Q: How does an antibody grip a surface where greasy side chains, charged groups and a strand's exposed backbone lie close together? The target posing this problem is a type II toxin-antitoxin system HicA family toxin.

Target sequence: MRLTPVSRSDLIERLRVLGWQGPFPGRKHQHMAKGNIQLTIPNPHGGREIGVNLLQIILKEAGISRDEWLSRR

Starting antibody Fv: VH: EVQLVQSGAEVKKPGASVKVSCKASGYTFTSYTIHWVRQAPGQGLEWIGGILIEYEAMVYRRKFQGRVTMTADTSTSTVYMELSSLRSEDTAVYYCARRADNFALDVWGQGTLVTVSS VL: DVQVTQSPSSLSASVGDRVTITCRSSQSLLNSDGKNLLSWYLHKPGKAPQLLIYEASSRASGVPDRFSGSGSGTDFTLTISSLQPEDFATYYCMQYYGAPLTFGQGTKVEIK

Computed backbone of the complex, before any changes:
Amino acid sequence: MRLTPVSRSDLIERLRVLGWQGPFPGRKHQHMAKGNIQLTIPNPHGGREIGVNLLQIILKEAGISRDEWLSRR
Amino acid sequence: EVQLVQSGAEVKKPGASVKVSCKASGYTFTSYTIHWVRQAPGQGLEWIGGILIEYEAMVYRRKFQGRVTMTADTSTSTVYMELSSLRSEDTAVYYCARRADNFALDVWGQGTLVTVSS
Amino acid sequence: DVQVTQSPSSLSASVGDRVTITCRSSQSLLNSDGKNLLSWYLHKPGKAPQLLIYEASSRASGVPDRFSGSGSGTDFTLTISSLQPEDFATYYCMQYYGAPLTFGQGTKVEIK
């Protein structure tokens, strides 16, 4: 099963399902936290969805496996 | 060909800030994330965080919350890490490293010694 | 956090010796694509760390074939088949399965 684009709000909701807390306010970007990690949440220009390429990078850098991400589907 | 070149050593007092630069060359700067790792004297390697350059996003270790900021200047292909409210335990060699397509840290800068002393 | 622990903390060896260093993870590093997300680095004082092995067993570009990695899941090994003078250094494993990225405490390989 492959990744699909998500809205910013859907990204935040799914991160919460995976145990992330937030979003919390920040200077330029909101951020979310889980355990000993913080992640700033991108705010795509013009309210666009977070595309598959950016989502893959976010998941990789946040240490979220593709299976974990897709398990809620 | 791929290189990361860091700014020179810094000596700081407790409570000050330091900003270390990491200039990238030999690859498409915005296509890879840059991570920061430090080594305090007599200690092992500690990951600090990384920056998603194109998207102005960071992933970082929570212990640095409120003290670390990473930025990038695409016009000069340079990443910066700023660490504020310095303490003596922040004395370390700070390395930048590129995260490769295979997700390992494949290219490292030469390191920047930051000494925090009264 | 995923923890990785190296053994031994240090060892003494002579040029030509076979050296084995182990790294144990607190959880499996095997991803859904069948890749073990464990890397090995060589580090000498005053120098940049150097990537030796990624995906537990793949040698990085330019790394001599005397360096090999093996293991899967939670147990990993770096082997230096015939130690050379330039190989006296500290070696680190790093897991990149999860965040934060975490390193083993290091293994110092010293001249006997």

A: It has to cover nonpolar surface while finding partners for the polar groups it takes out of water. All structures and binding outcomes here are predictions, unsupported by experiment. H: and L: mark the antibody's heavy and light chains, and target residues have no prefix. Numbering is sequential along each chain.

Q: What does H:V59E do to the starting design?

A: H:V59, in CDR-H2, rests against I37 on a target strand and E61 on a helix. Predicted affinity decreases sharply, so the start remains the current lead. The complex cannot be modelled reliably, but a carboxylate here would probably lose water beside I37 and repel E61.

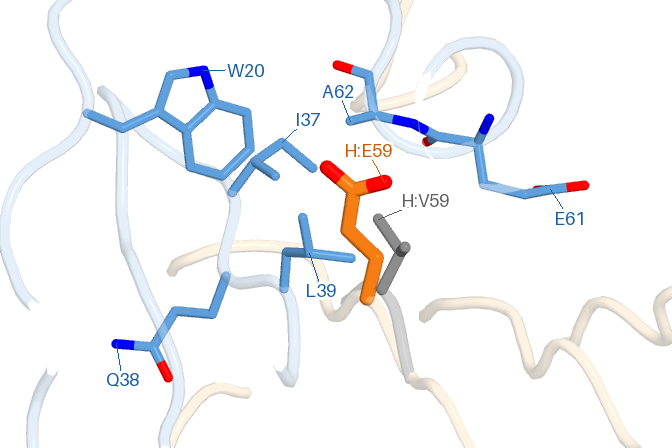
H:V59E overlaid on the earlier pose near I37, L39 and E61, with the old side chain gray, the new one orange and target residues blue. Throughout, dashed lines are the polar contacts of just the one model drawn; the text goes by what most predictions agree on, which may be fewer bonds.

Q: What about L:P100V, in CDR-L3?

A: The proline lies against I37. Predicted affinity is essentially unchanged, and proline stays. Valine keeps that contact and also reaches N36, suggesting that either small nonpolar residue can cover this spot.

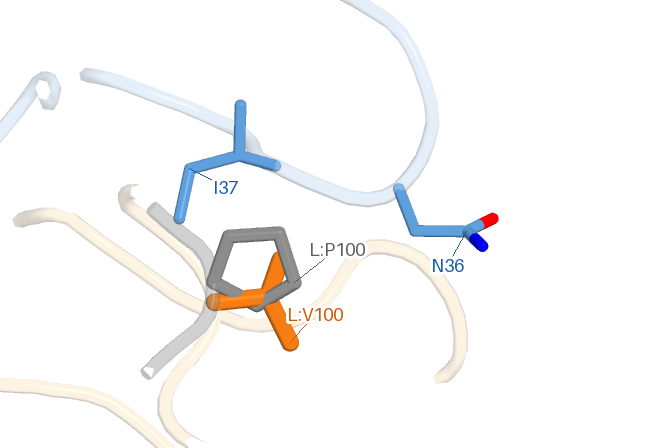
L:P100V beside target residues N36 and I37.

Q: How does H:L52D fare?

A: This CDR-H2 leucine sits against I57, I58 and E61 on the helix. The substitution is predicted to be severely damaging and is dropped. No dependable binding geometry emerges. Aspartate likely removes hydrophobic cover from the isoleucines while bringing negative charge close to E61.

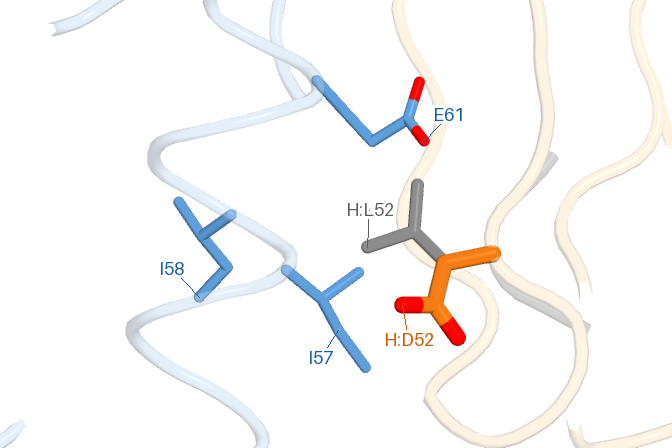
H:L52D overlaid on the earlier pose, with I57, I58 and E61.

Q: And L:A99I?

A: The alanine, in CDR-L3, touches I37 and A62. This design is less likely to bind, by the model, so alanine stays. The new contacts are uncertain, though a nonpolar side chain that branches next to the backbone may fit poorly at the end of the helix.

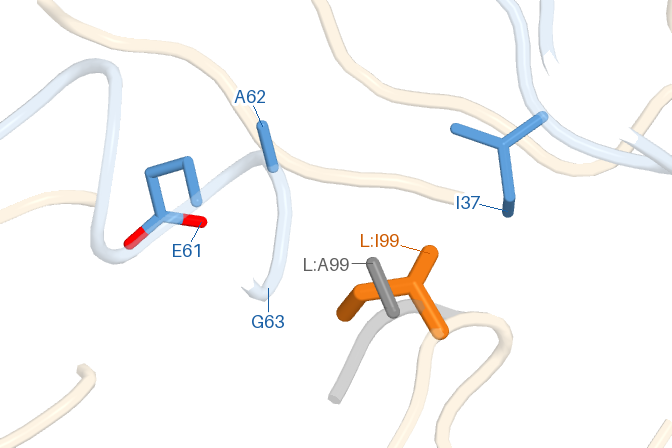
L:A99I with I37, E61, A62 and G63.

Q: What happens with H:L52I?

A: The leucine again starts out against I57, I58 and E61. Predicted affinity increases greatly, and this design becomes the current lead. Isoleucine touches the same residues, so the contacts alone do not explain the gain. Moving the branch point may give a closer fit to the helix while preserving the hydrophobic character that aspartate lacks.

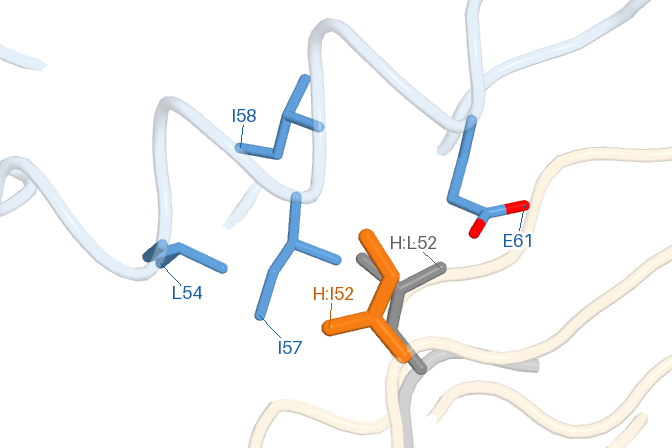
H:L52I facing L54, I57, I58 and E61.

Q: What does H:R99M do on that background?

A: H:R99, in CDR-H3, forms a salt bridge with E61. Methionine is predicted to weaken binding greatly and is not kept. The model gives no trustworthy arrangement of the complex. Methionine is long and flexible but neutral, so loss of the charge pair is the likely cause.

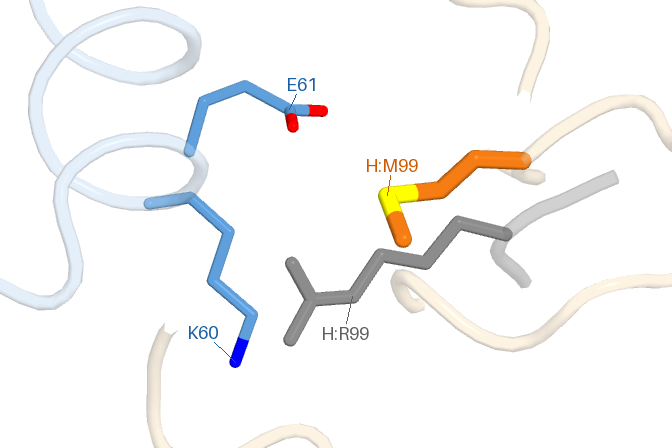
H:R99M near K60 and E61.

Q: How about L:A99S?

A: In the current lead, the alanine contacts I37. Serine is predicted to be tolerated, with no clear gain, and is not carried forward. It touches I37 and A62 and hydrogen-bonds to the backbone of E61. That bond may only repay the cost of taking the hydroxyl out of water.

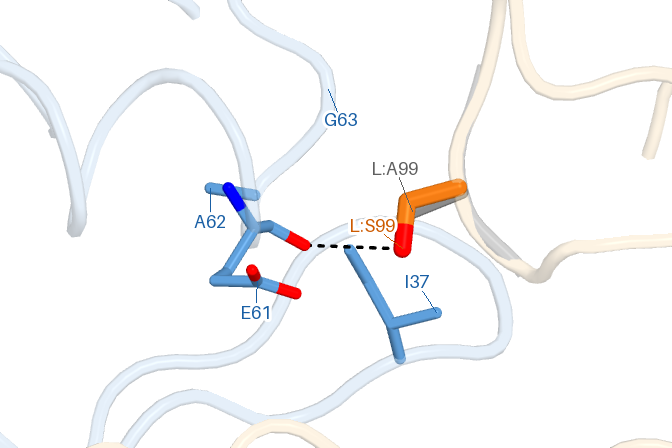
L:A99S among I37, E61, A62 and G63.

Q: What follows from H:T33R, in CDR-H1?

A: The threonine lies against E61 and hydrogen-bonds to it. The substitution is computed to be favorable and joins H:L52I in the current lead. Arginine keeps the contact with E61, forms a salt bridge to it and extends over I57. Charge pairing and broader coverage of the helix plausibly account for the gain.

Elsewhere, H:V59 gains contact with L39, and L:Y96 makes a backbone hydrogen bond to K60. Against that, H:R99 comes close to the similarly charged K60, and L:S32 loses a hydrogen bond to D67.

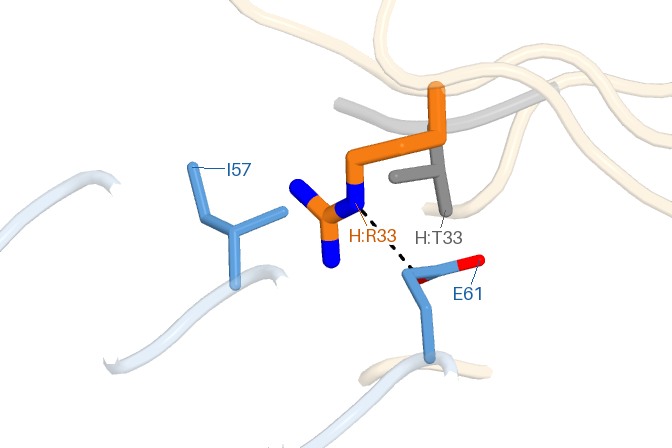
H:T33R alongside I57 and E61.

Q: With that arginine in place, how does L:A99S compare?

A: The alanine now touches both I37 and A62. Predicted affinity again holds about level, and alanine remains. Serine preserves those contacts and makes the same bond to the E61 backbone. On either background, an added hydrogen bond brings no evident benefit.

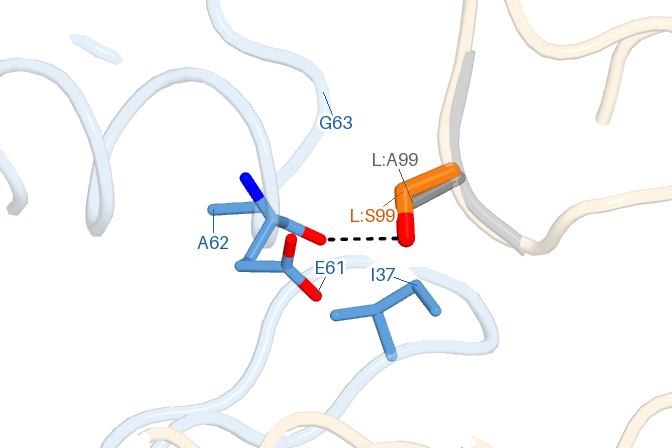
L:A99S shown with target residues I37, E61 and A62.

Q: What is the effect of H:R99L?

A: Here the arginine pairs with E61 and lies against K60, close to its positive charge. Leucine is computed to be highly unfavorable and is discarded. Its contacts cannot be assigned with confidence. Any relief of repulsion from K60 seems too small to make up for the missing salt bridge.

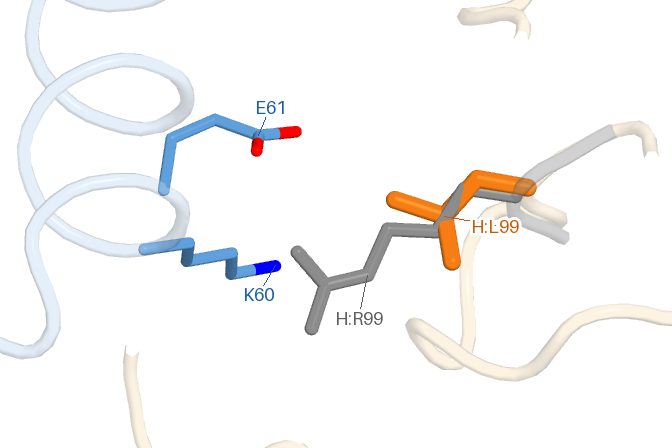
H:R99L next to K60 and E61.

Q: And an aromatic residue there, H:R99W?

A: It replaces the same arginine contacts with K60 and E61. Predicted affinity decreases steeply, and arginine is retained. Once more the model finds no convincing complex. Flexible, branched and aromatic replacements all lack the positive charge, which suggests that bulk cannot stand in for pairing with E61.

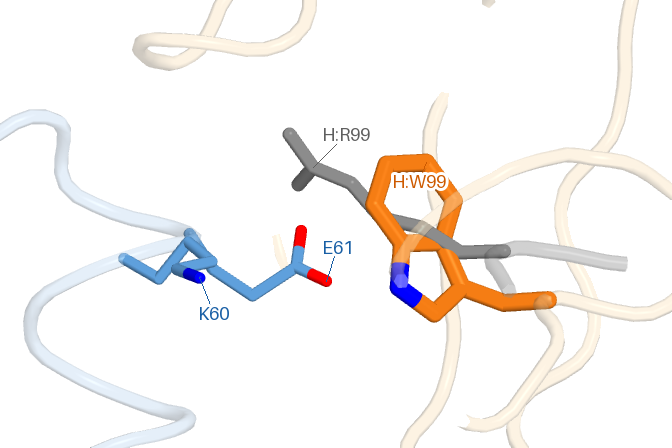
H:R99W with K60 and E61.

Q: What does H:A57I change?

A: This CDR-H2 alanine only grazes T40. Isoleucine is predicted to strengthen binding, and the current lead becomes H:T33R/L52I/A57I. The larger side chain reaches T40 on the strand, P42 in the following loop, and L54 and I58 on the helix. It probably fills a largely hydrophobic space that alanine leaves open. Framework residue H:R62 also gains contact with target A33.

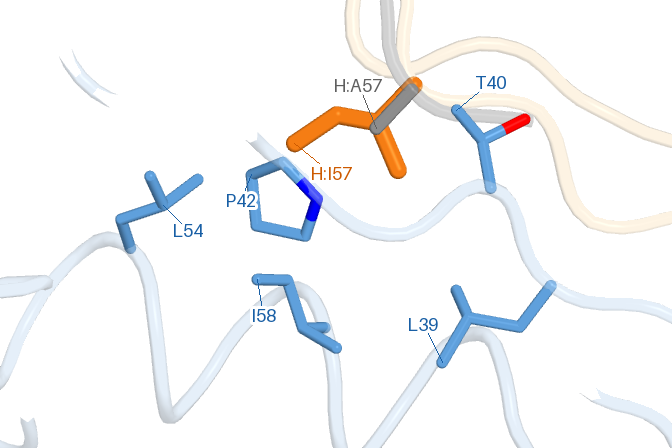
H:A57I amid L39, T40, P42, L54 and I58.

Q: How does the design with H:F103L do?

A: The phenylalanine, in CDR-H3, leans on K60. This design is about as likely to bind, by the model, and the current lead stands. Leucine has no consistent target contact. H:R62 loses its contact with A33, and H:R99 loses both its contact and its close charge approach with K60. The ring may contribute little, or reduced repulsion may offset the lost packing.

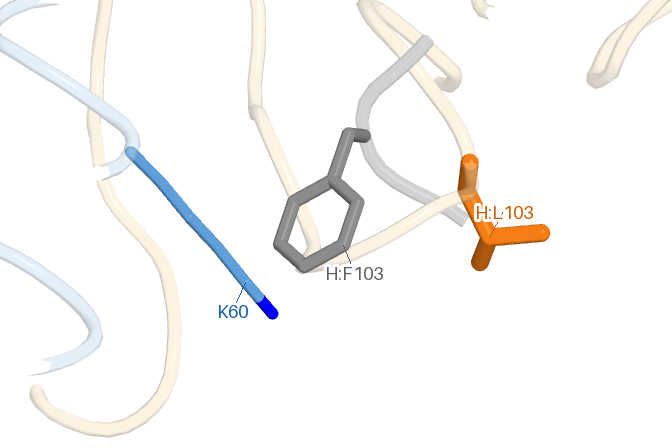
H:F103L near target residue K60.

Q: What about L:Y97H?

A: This CDR-L3 tyrosine just brushes K60. The substitution is computed to be neutral and is left out. Histidine makes equally faint contact with K60, so neither ring appears to do much at the interface.

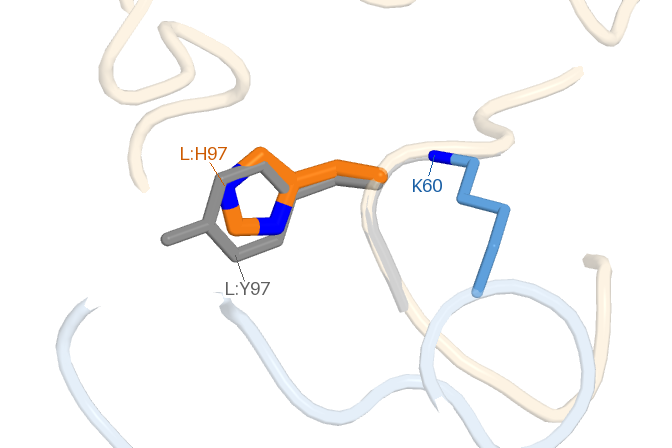
L:Y97H beside K60.

Q: What comes of L:A99R?

A: The alanine sits against I37 and A62. Arginine is predicted to be tolerated, without improving on the current lead, and is not adopted. It touches I37 and forms a salt bridge with E61. H:Y55 gains contact with target I57, and H:R62 hydrogen-bonds to Q21. However, H:R33 no longer nestles against I57 and E61, and H:H35 loses its hydrogen bond to E61.

The new arginine may simply compete with the glutamate's existing partners. Since such a long residue is accommodated, isoleucine's trouble here more likely reflects its branching or lack of polarity than its size.

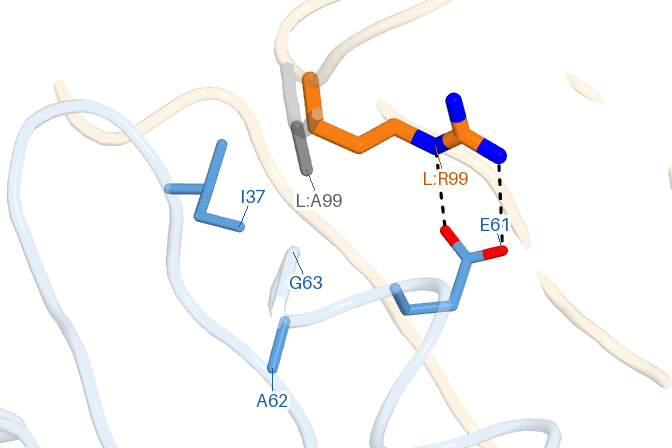
L:A99R with I37, E61, A62 and G63.

Q: And H:Y55M?

A: The tyrosine, in CDR-H2, rests on L54. Predicted affinity hardly moves, and tyrosine stays. Methionine makes only glancing contact with H29, P42 and L54, while packing against T40 passes from H:I57 to H:M58. This position seems not to depend on an aromatic ring.

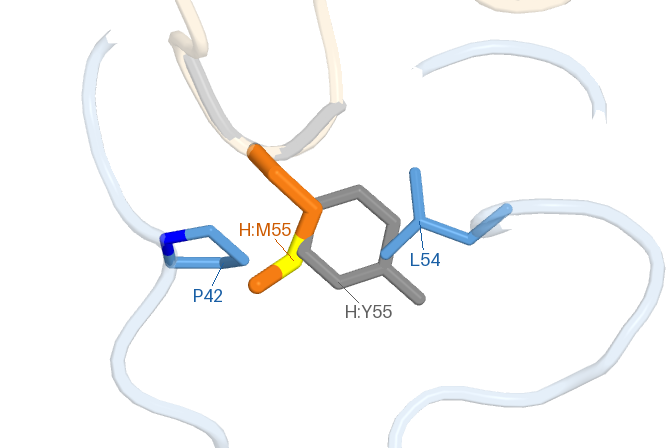
H:Y55M near P42 and L54.

Q: Which design ranks highest overall?

A: It is H:T33R/L52I/A57I, with the light chain unchanged. It is predicted to bind far more strongly than the start, and its interface is modelled with confidence.

Its sequence: VH: EVQLVQSGAEVKKPGASVKVSCKASGYTFTSYRIHWVRQAPGQGLEWIGGIIIEYEIMVYRRKFQGRVTMTADTSTSTVYMELSSLRSEDTAVYYCARRADNFALDVWGQGTLVTVSS VL: DVQVTQSPSSLSASVGDRVTITCRSSQSLLNSDGKNLLSWYLHKPGKAPQLLIYEASSRASGVPDRFSGSGSGTDFTLTISSLQPEDFATYYCMQYYGAPLTFGQGTKVEIK

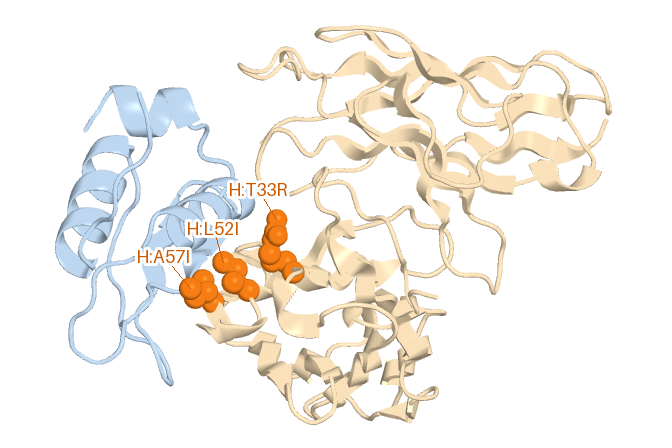
The whole complex, with the target pale blue, the antibody pale orange and the side chains of H:T33R/L52I/A57I as orange spheres.

Q: What does this target want from a binder?

A: The predictions favor positive and polar partners around E61: arginines at H:33 and H:99, accompanied by a hydrogen bond from H:H35. Beside them, they favor well-fitted hydrophobic side chains, with H:I52 against target I57 and I58, and H:I57 spanning T40, P42, L54 and I58.

Along the strand and its preceding loop, H:M58, H:Y60 and H:R62 pair backbone to backbone with T40, Q38 and N36, while H:W47, L:A99 and L:P100 cover I37. The backbone bonds appear in both the starting and final models, though no substitution tests their worth.

There is latitude at H:55, H:103, L:97 and L:100, at least for the residues tried, and extra bonds to E61 from L:99 bring no clear predicted gain. The predictions argue against acidic residues at H:52 or H:59, hydrophobic replacements for H:R99, and isoleucine at L:99. They favor a binder that pairs the charge of E61 and closely covers the nonpolar surface next to it.